Refining a minibinder against a Variovorax isomerase

The target was an isomerase from Variovorax: MTHSATVQTYSSAWSQATEQGIREALALCWTPASTYTDPITPTATGPEELAAVILDFRARYPGAFIVPASQLDVHHTVGRFAWLLKSPAPLEADGTAYGLEMDGFDYVEFSEDGGRILKITGFFGPLRA

The starting minibinder was: MLTPKELAKLAIKNLGGAALGAKDVELFKEQLEALAQYFEEKDSPEEKEIAEKILEVSEKYDDIKEMLKEFEKEF

All structures and effects on binding described here are a prediction model's estimates, presumably reasonable but not measured.

1. Methionine in place of Leu15, in the binder's first helix, scored below the starting design, which remained the current lead. Leucine had rested against target Phe65 and Val67, whereas the new design could not be placed reliably on the target. Methionine is also hydrophobic, but its flexible chain may have filled this patch less firmly.

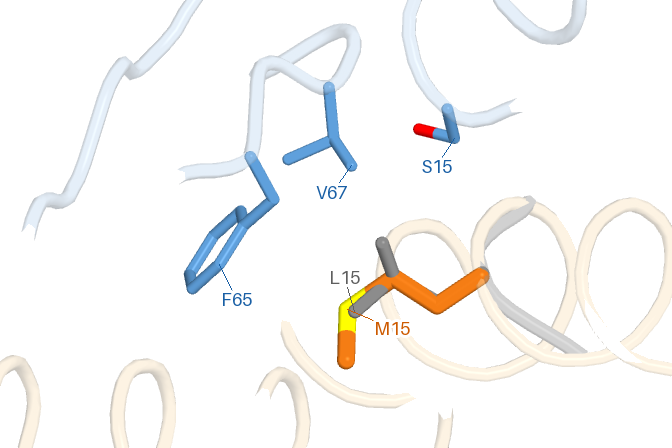
Methionine (orange) in place of binder Leu15 (gray), overlaid on the earlier pose, with target Ser15, Phe65 and Val67 in blue. Throughout, dashed lines are the polar contacts of just the one model drawn; some don't hold up in repeat predictions, and the text doesn't count them.

2. Phenylalanine in place of Tyr38, in the second helix, was predicted to diminish binding. Tyrosine had lain against target Leu84, Lys86 and Glu101, and without it the binding pose became uncertain. Only a hydroxyl group was removed, which suggests that this partly charged site suited a ring with a polar tip.

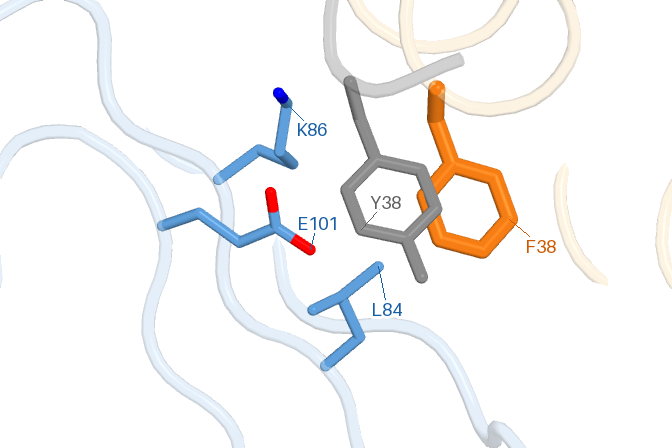
Phenylalanine in place of binder Tyr38, beside target Leu84, Lys86 and Glu101.

3. A design with histidine in place of Asn14, isoleucine in place of Glu30, methionine in place of Gln31 and tryptophan in place of Gln37 scored below the current lead. Asn14 had touched target Ser11, Val67 and Pro68, and Gln31 had met target Phe65; the other two had no consistent partner. No dependable complex emerged, and no single replacement could be blamed.

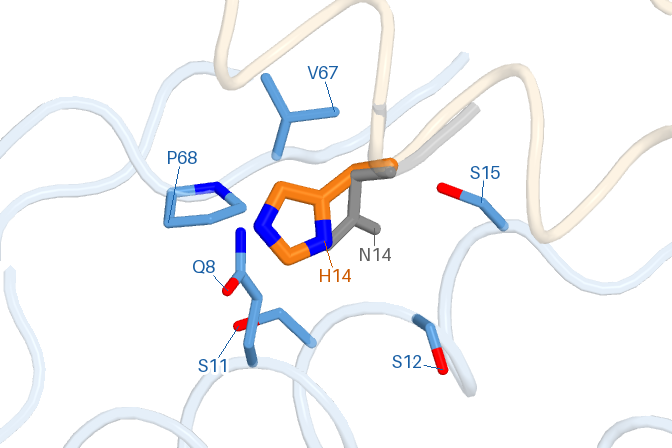
Histidine in place of binder Asn14, overlaid on the earlier pose near target Ser11, Val67 and Pro68.

4. Methionine in place of Asn14, on its own, was predicted to diminish binding. Its contacts could not be established. A long side chain may have been hard to accommodate where the compact asparagine had fitted against target Ser11, Val67 and Pro68.

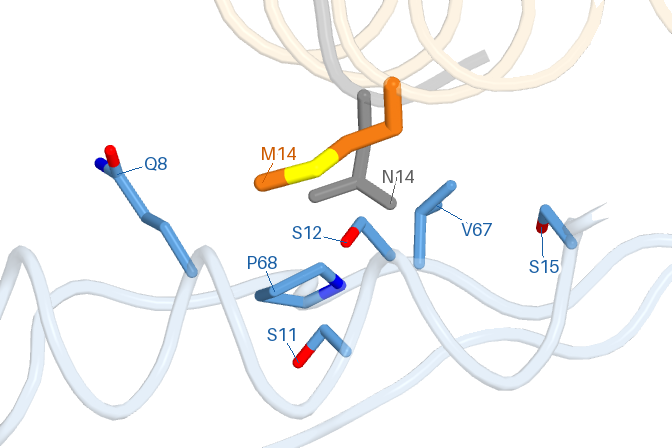
Methionine in place of binder Asn14, near target Ser11, Val67 and Pro68.

5. Alanine in place of Leu10, asparagine in place of Lys13, alanine in place of Asn14 and tyrosine in place of Lys42 together scored below the current lead. The alanines shortened side chains that had met target Pro68, and tyrosine removed the charge behind a salt bridge to target Glu101. Lys13 had only grazed target Gln8. With the new pose uncertain, any of these changes could have mattered.

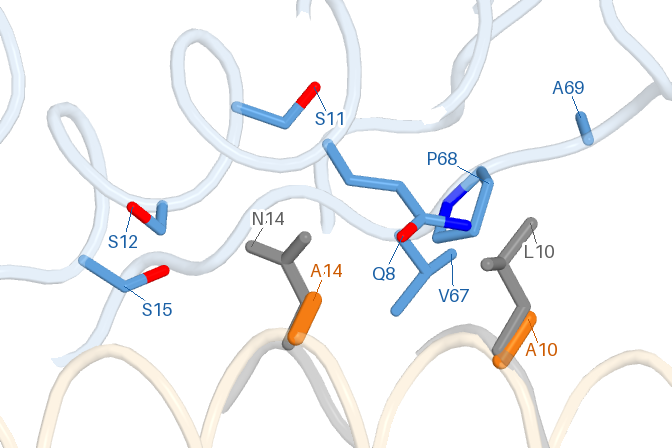
Alanines in place of binder Leu10 and Asn14, near target Ser11, Val67 and Pro68.

6. Glutamate in place of Gly21, with glutamine in place of Tyr38, was predicted to diminish binding. Gly21 had made no lasting contact, and the new design found no clear placement. Losing the ring that covered target Leu84 and Lys86 was a plausible cause, since glutamine offers polarity without a broad, flat surface.

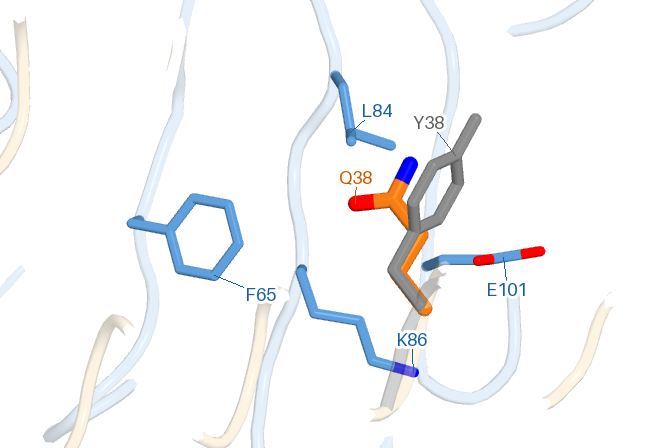
Glutamine in place of binder Tyr38, overlaid on the earlier pose beside target Leu84, Lys86 and Glu101.

7. With glutamine in place of Lys13 and tyrosine in place of Leu27, the design scored above the starting one and became the current lead. Position 13 still only brushed target Gln8. In the second helix, Leu27 had touched target Ala17, while tyrosine also reached target Gln16 and Arg58, forming a hydrogen bond with the arginine. That added reach probably helped, although neither replacement was tested alone.

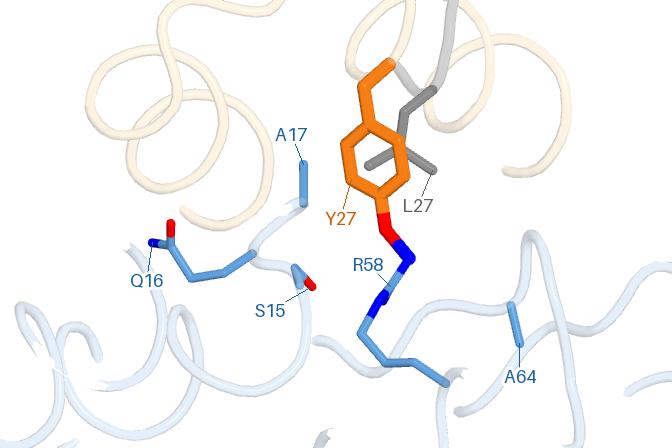
Tyrosine in place of binder Leu27, with target Gln16, Ala17 and Arg58.

8. Glutamate in place of Leu10, paired with phenylalanine in place of Tyr38, scored far below the current lead. Leu10 had lain along target Pro68, Ala69 and Ser70, and the new contacts could not be trusted. Removing the Tyr38 hydroxyl had already been unfavorable by itself, so this result said little about the glutamate.

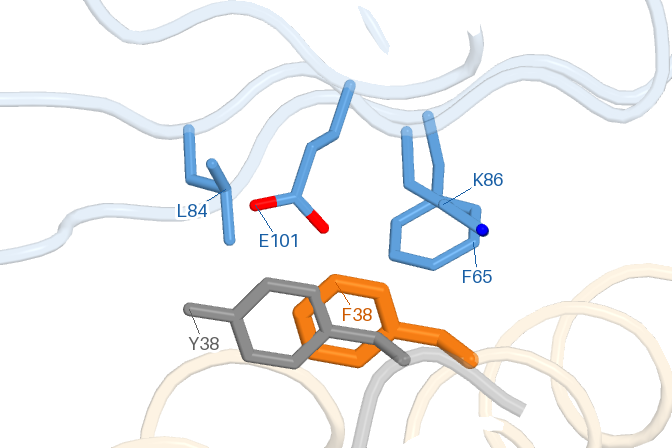
Phenylalanine in place of binder Tyr38, with target Phe65, Leu84, Lys86 and Glu101.

9. Leucine in place of Gln31, in the second helix, was predicted to boost binding greatly and was carried forward. In the current lead, glutamine had formed a hydrogen bond to the backbone of target Ser15; leucine merely skimmed target Phe65. Elsewhere, binder Asn14 gained a hydrogen bond to target Gln8, and binder Gln37 lost contact with target Lys86. The binder may have settled differently, but these contacts did not explain so large a gain.

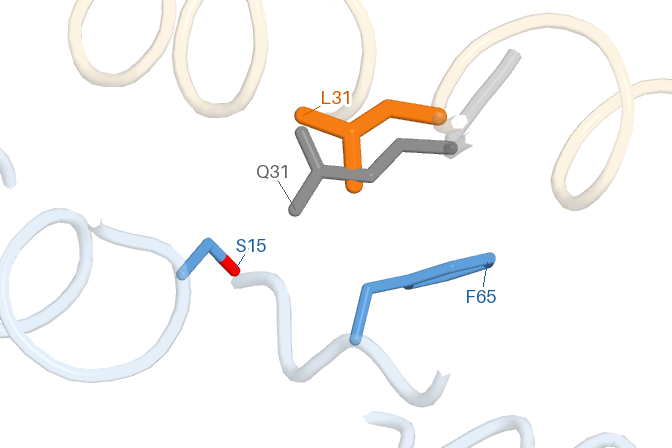
Leucine in place of binder Gln31, near target Ser15 and Phe65.

10. Phenylalanine in place of Leu2 and asparagine in place of Leu15 scored far below the current lead. Leu2, in the binder's opening loop, had leaned on target Ala69 and Ser70. No reliable pose was obtained. Putting a polar amide against hydrophobic target Phe65 and Val67 was probably costly, though the bulkier residue at position 2 may have contributed.

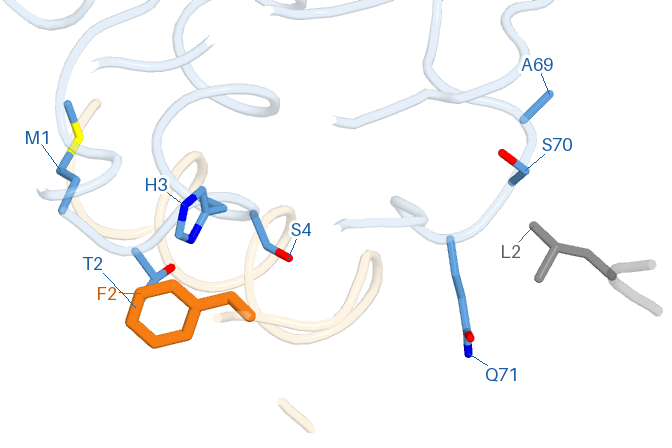
Phenylalanine in place of binder Leu2, overlaid on the earlier pose near target Ala69, Ser70 and Gln71.

11. Serine in place of Leu10, with asparagine in place of Tyr38, was predicted to diminish binding sharply. Serine traded packing along target Pro68 to Ser70 for a hydrogen bond to target Gln8, while asparagine scarcely reached target Leu84, Lys86 and Glu101. Binder Leu31 settled onto target Phe65, but binder Tyr27 lost target Gln16. The smaller side chains apparently gave up too much surface.

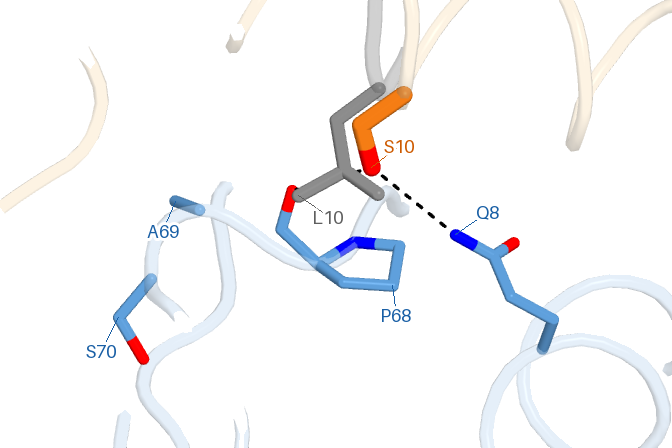
Serine in place of binder Leu10, with target Gln8, Pro68, Ala69 and Ser70.

12. The design carrying histidine in place of Leu2 and leucine in place of Ala34 scored far below the current lead. Its position on the target was unresolved. Ala34 had sat against target Phe65, perhaps leaving no room for leucine, and histidine may have packed less well on target Ala69 and Ser70.

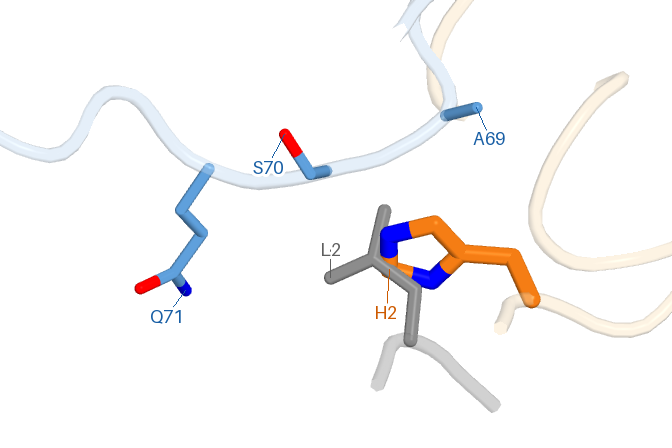
Histidine in place of binder Leu2, near target Ala69, Ser70 and Gln71.

13. Glutamate in place of Gln37, in the second helix, was predicted to diminish binding greatly. Gln37 had no stable target partner in the current lead, and the new design lacked a credible pose, so contacts did not explain the loss. The added negative charge was one possible cause.

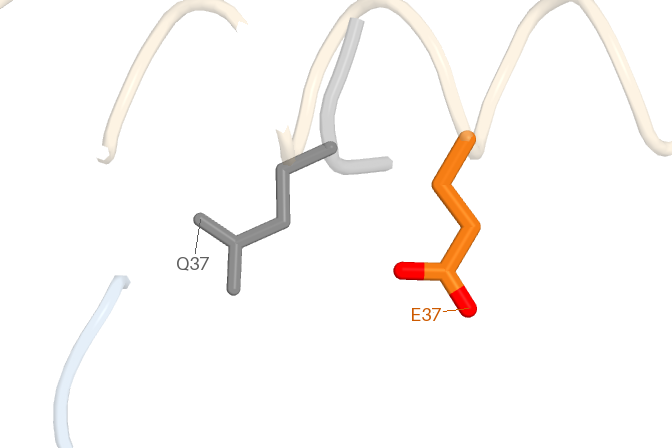
Glutamate in place of binder Gln37, with no target residue close enough to draw.

14. Methionine in place of Gly17 scored above the current lead and was kept. Glycine had hardly touched target Gln16, whereas methionine extended from the first helix onto target Gln8 and Ser12. It likely filled unused space, and replacing glycine may also have steadied the helix.

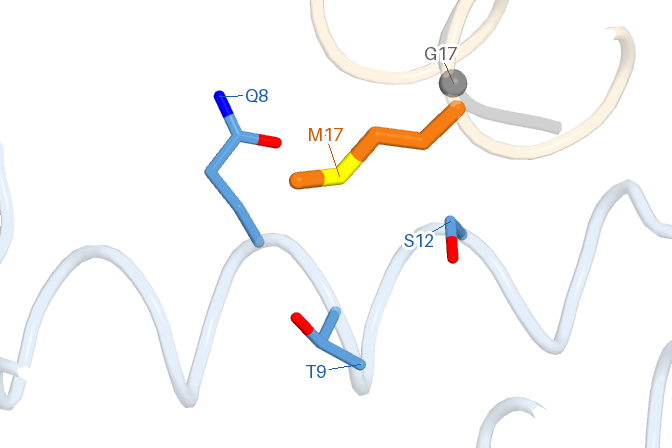
Methionine in place of binder Gly17, with target Gln8, Thr9 and Ser12.

15. Arginine in place of Lys42 scored about level with the current lead and was not adopted. Both residues formed a salt bridge from this loop to target Glu101, suggesting that either positive side chain sufficed. Binder Met17 also exchanged contact with target Ser12 for Thr9.

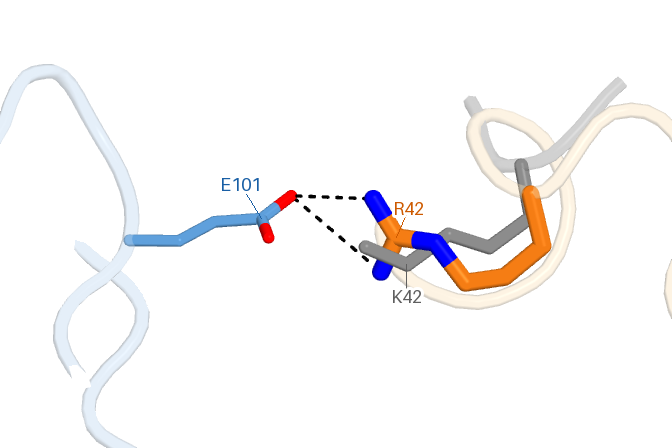
Arginine in place of binder Lys42, beside target Glu101.

16. Glutamate in place of Leu10 and valine in place of Asn14 were predicted to boost binding, and both entered the current lead. Glutamate kept target Pro68, gave up Ala69 and Ser70, and both touched and hydrogen-bonded to target Gln8. Valine lost asparagine's hydrogen bonds to Gln8 but nestled against target Gln8, Ser11, Ser12, Val67 and Pro68. The pair may have been complementary, with glutamate taking over the polar role and valine supplying compact packing.

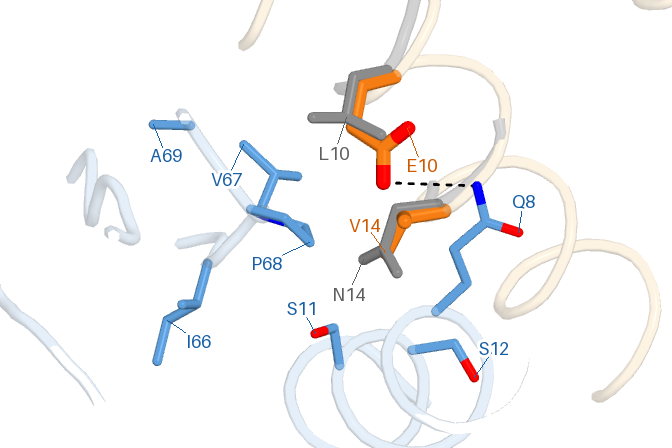
Glutamate in place of binder Leu10 and valine in place of Asn14, near target Gln8, Ser11, Ser12, Val67 and Pro68.

17. Phenylalanine in place of Leu15, lysine in place of Leu20, asparagine in place of Gly21 and lysine in place of Glu56 together scored above the current lead and were retained. Phenylalanine set a rigid ring against leucine's former partners, target Phe65 and Val67. Where glycine had just brushed target Gln16, asparagine formed hydrogen bonds to it and to target Glu24. Positions 20 and 56 made no regular target contact before or after. Binder Met1 gained target Ala69 and Ala82, and binder Leu2 formed a backbone hydrogen bond with Ala69. Meanwhile, binder Glu10 and Val14 lost their packing against target Gln8, and Val14 also lost target Val67. Credit belonged to the combination.

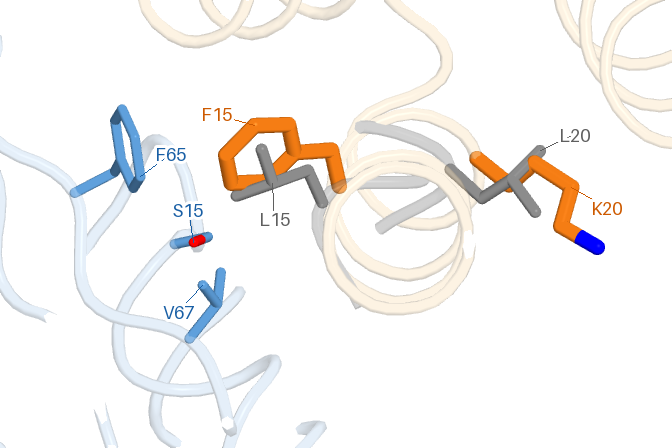
Phenylalanine in place of binder Leu15 and lysine in place of Leu20, with target Ser15, Phe65 and Val67.

Design 17 was the best overall, scoring far above the start with a confidently predicted interface: MLTPKELAKEAIQVFGMAAKNAKDVEYFKELLEALAQYFEEKDSPEEKEIAEKILKVSEKYDDIKEMLKEFEKEF

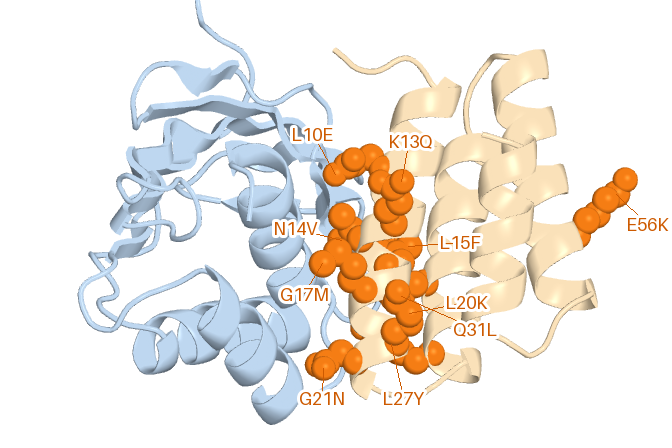
The final complex, with the target pale blue, the binder pale orange and side chains that differ from the start as orange spheres.

The predictions favored hydrophobic cover for target Phe65 and Val67, supplied by binder Ala11, Phe15, Ala34 and Leu35. Leucine or phenylalanine suited position 15, and leucine was strongly preferred to glutamine at 31, despite little direct contact. Binder Met1, Leu2 and Leu7 gathered around target Ala69. Tyr38 covered target Leu84, Lys86 and Glu101, supported by a negative residue at binder position 41 for Lys86 and a positive one at 42 for Glu101.

Along the target's more polar helical surface, the predictions favored binder Glu10 paired with compact Val14, and methionine at 17. Hydrogen-bonding side chains, each introduced alongside other replacements, completed the interface: binder Gln13 met target Gln8, Asn21 met target Gln16 and Glu24, and Tyr27 met target Arg58 and the Ser15 backbone.

The predictions argued against replacing binder Tyr38, putting methionine at 14 or 15, or putting glutamate at 37. A polar residue at 15, extra bulk at 34 and rings at 2 also looked unfavorable, though these were tested only in combinations.